Client: My nanobody covers a strand and neighbouring loops on a T9SS type A sorting domain-containing protein from Mangrovimonas sp., a surface mixing aromatic, aliphatic and charged side chains. Both chains are numbered sequentially, without antibody numbering.

Target: MKIKCYYQNQELTVSSQNTITAIHIYDLNGKVFYAIEPKKNNLTISLIDFNMASSVYIVKVQTQQGNFYKKFFVDKRFN

Starting nanobody: EVQLVESGGGVVQPGGSLRLSCVASRIIFRKHAFAWYRQTPGNQRDWLATILLDGSTQYADSVKGRFTVSRDNAKNTVYLQMNSLRPEDTALYYCRDANYGYWGQGTLVTVSS

A model of the two together, with the target as the first chain:
Amino acid sequence: MKIKCYYQNQELTVSSQNTITAIHIYDLNGKVFYAIEPKKNNLTISLIDFNMASSVYIVKVQTQQGNFYKKFFVDKRFN
Amino acid sequence: EVQLVESGGGVVQPGGSLRLSCVASRIIFRKHAFAWYRQTPGNQRDWLATILLDGSTQYADSVKGRFTVSRDNAKNTVYLQMNSLRPEDTALYYCRDANYGYWGQGTLVTVSS
Repeated sequence: MKIKCYYQNQELTVSSQNTITAIHIYDLNGKVFYAIEPKKNNLTISLIDFNMASSVYIVKVQTQQGNFYKKFFVDKRFN
Repeated sequence: EVQLVESGGGVVQPGGSLRLSCVASRIIFRKHAFAWYRQTPGNQRDWLATILLDGSTQYADSVKGRFTVSRDNAKNTVYLQMNSLRPEDTALYYCRDANYGYWGQGTLVTVSS
């Protein structure tokens, strides 16, 4: 299972060989900021609508073949 | 596909209150976050407030303490309660689905004596 995930310019880009069935974004306390259920291999998620503190966040990418987790950093100074 | 319809705008005196509504359709409403923005002529839309899936809220400093965002998942509706209105709050107010980035058409609020 190959999943590419990166965060830049208030956007989270996700690419997967397997169809993505759900994406969730959490803060370190487990609060869910974002959830979608796409049926796509590639998508870009905009986070401009959230007042996110400078911190580490966790993205969970669900596919039919398994789940992928990645930490990403938000720095409000570079918005 | 996603449809957002704002209502509740109007003319109100300074110090007054209004409640805006945004009815969403064609989504699983409880799984989405929603935001309110406003826009004055010649300017970009300003973020005001966001309500998350669990009902927790975020506010711009300019409206904190005066505006309250809430949601009613049973009615597929997001609300913006605006209190202590000032002439500078005069704007077109937009609801936005934060998950997919769709906008409503806006509802006009005019605060004047």

Consultant: The structures and binding effects are computed rather than measured, and may be mistaken. Each mutant is compared with the reference, the best design so far.

Client: What does R96→N/N99→S do to the binder?

Consultant: It brings a large predicted loss. In CDR3, R96 forms a salt bridge with target D49, while N99 hydrogen-bonds to the backbone of target Y34 and A35. Asparagine cannot supply arginine's charge, but the mutant has no reliable placement, and either replacement could be responsible.

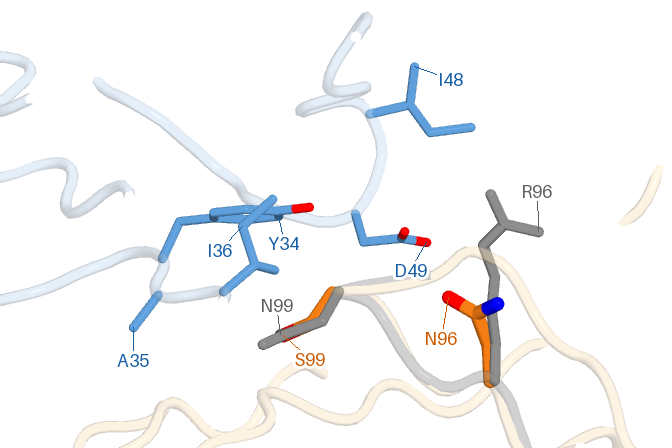
R96→N/N99→S overlaid on the reference pose near target Y34, A35 and D49, with old side chains gray, new ones orange and target residues blue. Only one of the repeated predictions is pictured each time, with dashes for its possible hydrogen bonds; the description keeps to bonds found in a majority of the models.

Client: How about L53→W/A98→M?

Consultant: Predicted affinity decreases sharply. Binder L53, in CDR2, only grazes target V32, F33 and A35, whereas A98 rests against target D49 and F50. Both replacements add bulk, so crowding is possible, though the new contacts are uncertain.

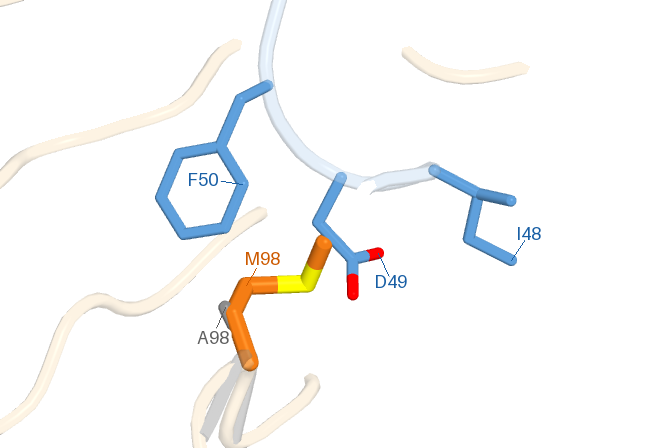
A98→M overlaid on the reference pose near target I48, D49 and F50.

Client: And A35→E/N99→Y?

Consultant: This is expected to be a much weaker binder, with no dependable pose. The binder's A35, in CDR1, lies against target D49, so glutamate might bring like charges together. The tyrosine's share is unclear.

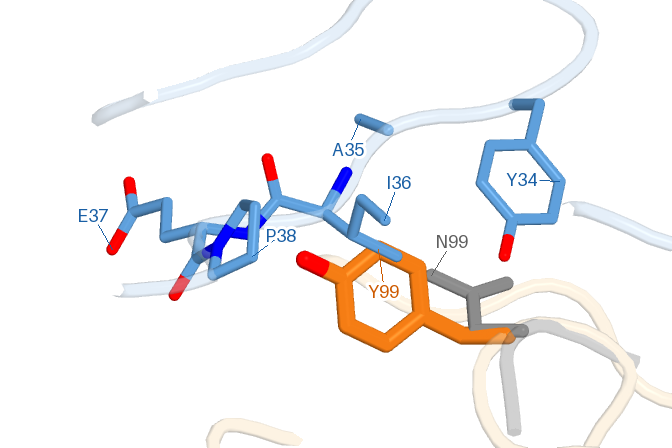
N99→Y overlaid on the reference pose near target Y34 through P38.

Client: What happens with L52→Q/Q58→R in CDR2?

Consultant: It is expected to reduce affinity. Binder L52 nestles against target F33 and F50, which polar glutamine only brushes, and arginine loses Q58's hydrogen bond to the target N51 backbone. Other contacts rearrange, including a new salt bridge from binder D54 to target K31, apparently without compensating.

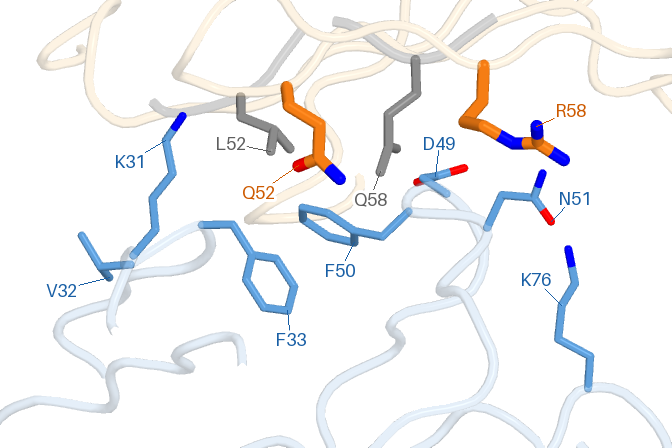
L52→Q/Q58→R with target F33, F50 and N51.

Client: What about T50→D/Q58→H?

Consultant: The predicted loss is large, and the binding geometry becomes uncertain. Binder T50 and Q58 hydrogen-bond to the backbone of target D49 and N51, respectively. Aspartate may be repelled by D49, and histidine may not reproduce glutamine's bond.

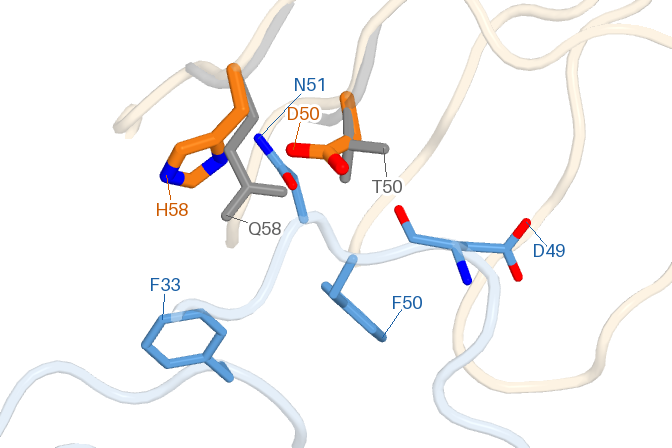
T50→D/Q58→H overlaid on the reference pose near target D49, F50 and N51.

Client: How does L53→G/D54→N fare?

Consultant: Predicted affinity falls steeply, leaving no trustworthy pose. Both binder residues touch the target lightly, so their contacts hardly explain it. Glycine might loosen CDR2, and asparagine removes a negative charge near target K31.

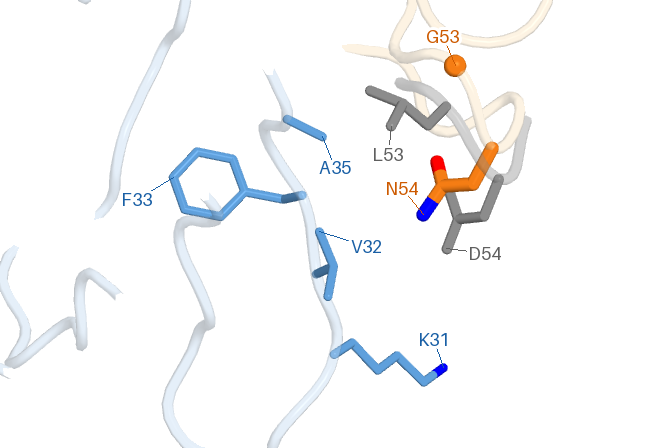
L53→G/D54→N with target K31, V32, F33 and A35.

Client: And T50→N/R96→V?

Consultant: That is expected to reduce affinity greatly. Both original residues engage target D49, and T50 also leans on target F50. The new arrangement is unresolved, but valine cannot form R96's salt bridge, a plausible contributor.

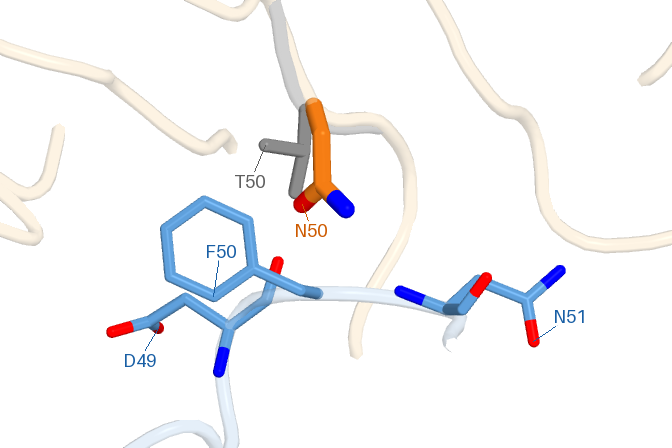
T50→N overlaid on the reference pose near target D49, F50 and N51.

Client: What comes of L52→F/Q58→A?

Consultant: A large predicted loss, without a convincing placement. Phenylalanine stays hydrophobic but may fit less well than leucine against target F33 and F50. Alanine lacks the amide for bonding to target N51.

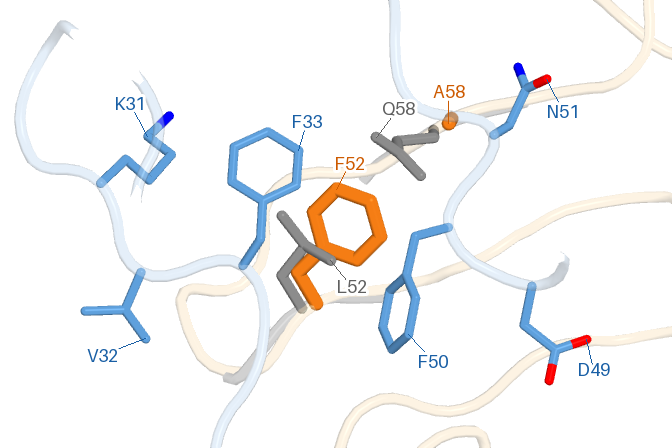
L52→F/Q58→A with target F33, F50 and N51.

Client: What about A98→Y alone?

Consultant: It is expected to be a far weaker binder, again with no settled pose. Alanine's methyl group sits against target D49 and F50, probably leaving no room for a ring. Tight space would also fit the mutant containing M98.

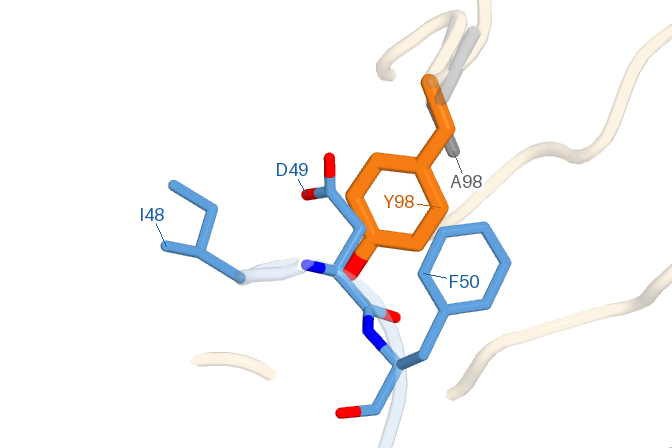
A98→Y overlaid on the reference pose near target I48, D49 and F50.

Client: And K31→Y/Q58→R?

Consultant: Predicted affinity decreases greatly. Tyrosine cannot keep binder K31's salt bridge with target E37, and Q58's bond to target N51 is again at risk. With the pose uncertain, their effects cannot be separated.

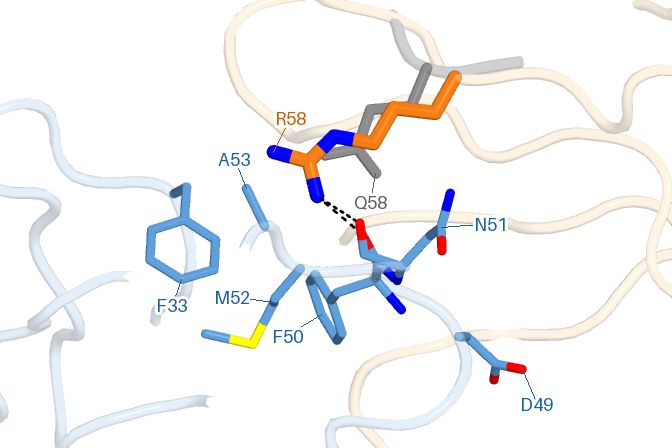
Q58→R with target D49, F50 and N51.

Client: What does N99→S do by itself?

Consultant: It gives a predicted gain and becomes the reference. Serine keeps the backbone hydrogen bond to target Y34 and drops the bond to target A35, while binder Y100 gains one to the target E37 backbone. The smaller side chain perhaps lets CDR3 settle differently. This also points to R96→N as the problem in the earlier pair.

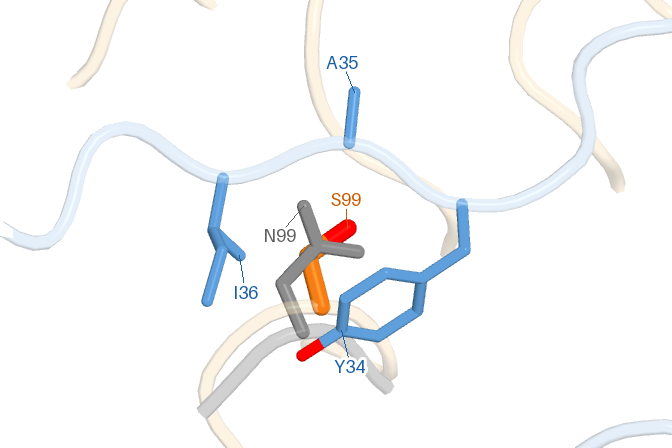
N99→S with target Y34, A35 and I36.

Client: From there, what about L53→W/Y100→N?

Consultant: A large loss is predicted. Tryptophan packs against target V32, F33 and A35, which leucine only skims. However, asparagine gives up Y100's contacts with target I36 and E37, and binder S99 loses its bond to target Y34. Weakened CDR3 anchoring may outweigh the added packing.

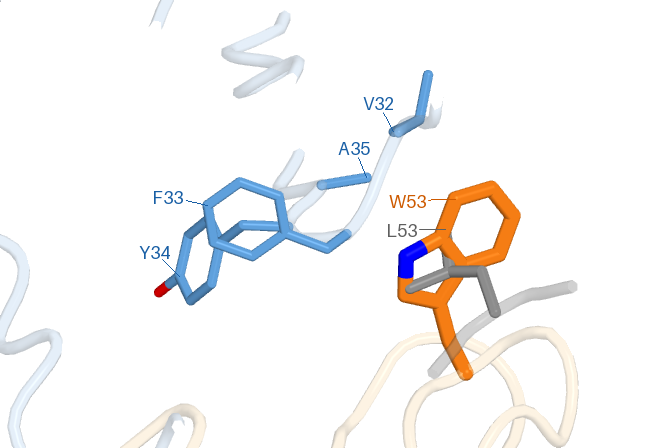
L53→W with target V32 through A35.

Client: How about R30→S/S99→Y?

Consultant: This is expected to enhance affinity, and both replacements enter the reference. Binder position 30 makes no lasting contact either way. Y99 retains the bond to target Y34, adds one to the target F33 backbone, and spreads across target F33 through I36 and F50. That coverage probably helps, though it is not isolated, and it casts suspicion on A35→E earlier.

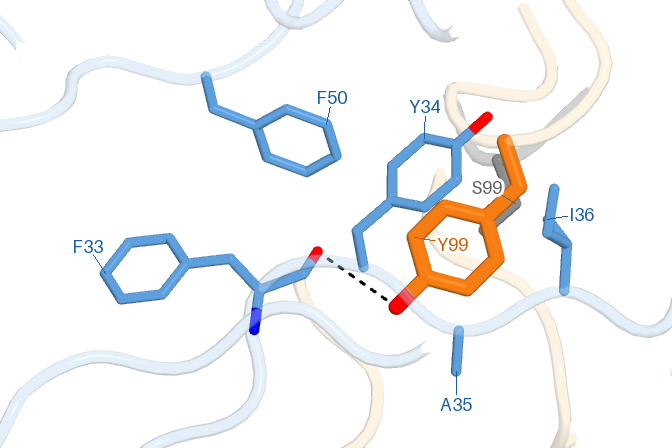
S99→Y with target F33 through I36 and F50.

Client: And L53→F/Y99→K?

Consultant: Predicted affinity increases, so this pair is carried forward. F53 lies along target V32 through A35, where leucine makes little contact. K99 surrenders most of tyrosine's packing but keeps target Y34 and I36 and forms a salt bridge with target E37. Binder K31 releases E37, while binder D54 pairs with target K31. Either replacement could supply the gain.

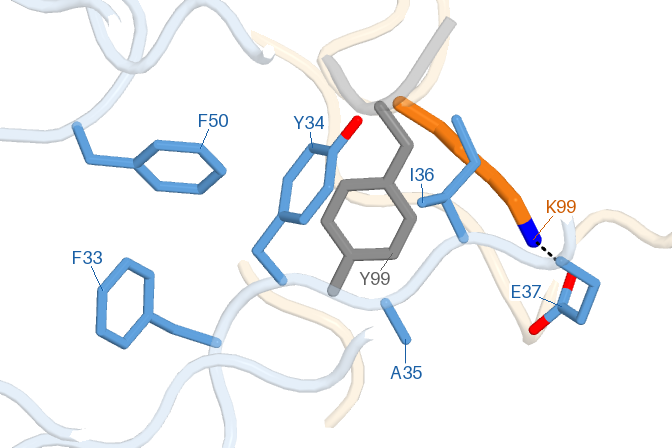
Y99→K with target Y34, I36, E37 and F50.

Client: What does F53→N do?

Consultant: It is expected to reduce affinity sharply. Asparagine holds none of the ring's contacts with target V32 through A35, and the binder shifts. That largely hydrophobic stretch seems to need a broad nonpolar partner.

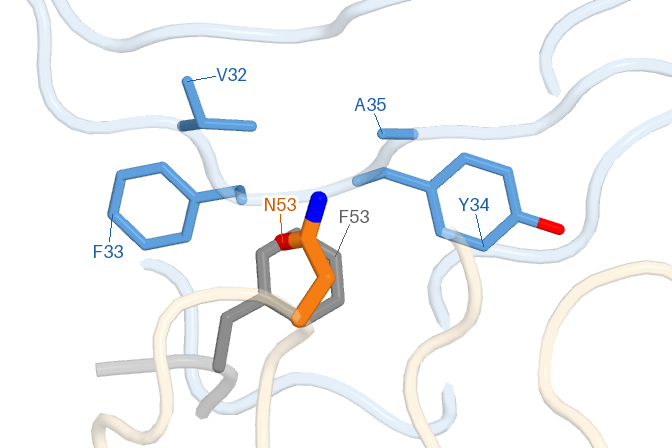
F53→N with target V32 through A35.

Client: What about F53→Y/Q58→L?

Consultant: The result is a large predicted loss. Tyrosine hydrogen-bonds to the target A35 backbone but packs only against target V32 and Y34. Leucine trades Q58's hold on target N51 for contact with target F50, and binder D54 loses its salt bridge. Any of these might contribute.

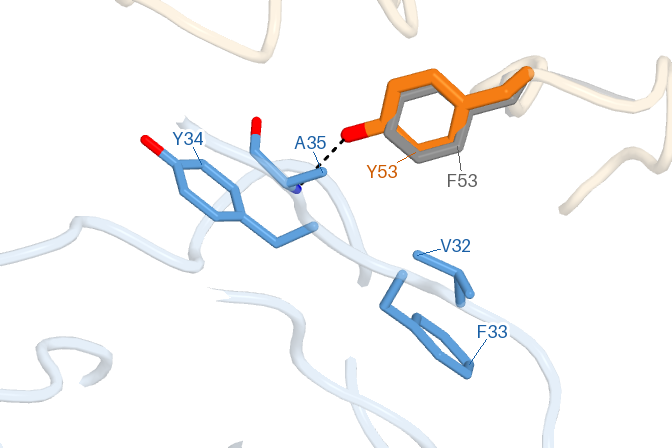
F53→Y with target V32 through A35.

Client: And K99→V?

Consultant: Predicted affinity decreases substantially. Valine preserves the contacts with target Y34 and I36 but cannot pair with target E37. Binder K31 takes E37 back, and binder D54 loses target K31. Lysine's charge probably matters in this background, although earlier references manage with neutral residues here.

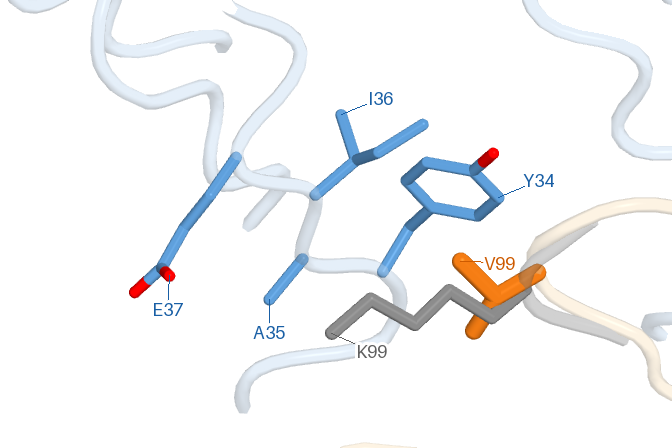
K99→V with target Y34 through E37.

Client: Which design comes out best?

Consultant: The one carrying R30→S/L53→F/N99→K, which is expected to be a much stronger binder than the start and has a confidently modelled interface.

Its sequence: EVQLVESGGGVVQPGGSLRLSCVASRIIFSKHAFAWYRQTPGNQRDWLATILFDGSTQYADSVKGRFTVSRDNAKNTVYLQMNSLRPEDTALYYCRDAKYGYWGQGTLVTVSS

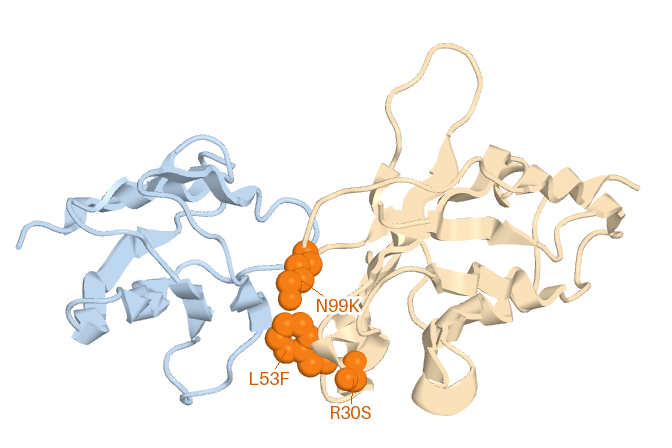
The whole final complex, with the target pale blue, the binder pale orange and side chains differing from the start as orange spheres.

Client: So what does this target want from a binder?

Consultant: Around target D49 and F50, the predictions favor positively charged R96, small A35 and A98, and hydrogen bonds from T50 and framework Y37 and W47. They favor hydrophobic L52 against target F33 and F50, and Q58's amide at target N51. Along the target strand, they favor aromatic F53 and Y100, with K99 reaching target E37 and D54 meeting target K31.

They disfavor bulk at binder position 98 and, in the best design, asparagine at 53 or valine at 99. Acidic side chains near target D49 and replacements of R96 or Q58 also look risky, though that evidence comes from paired replacements.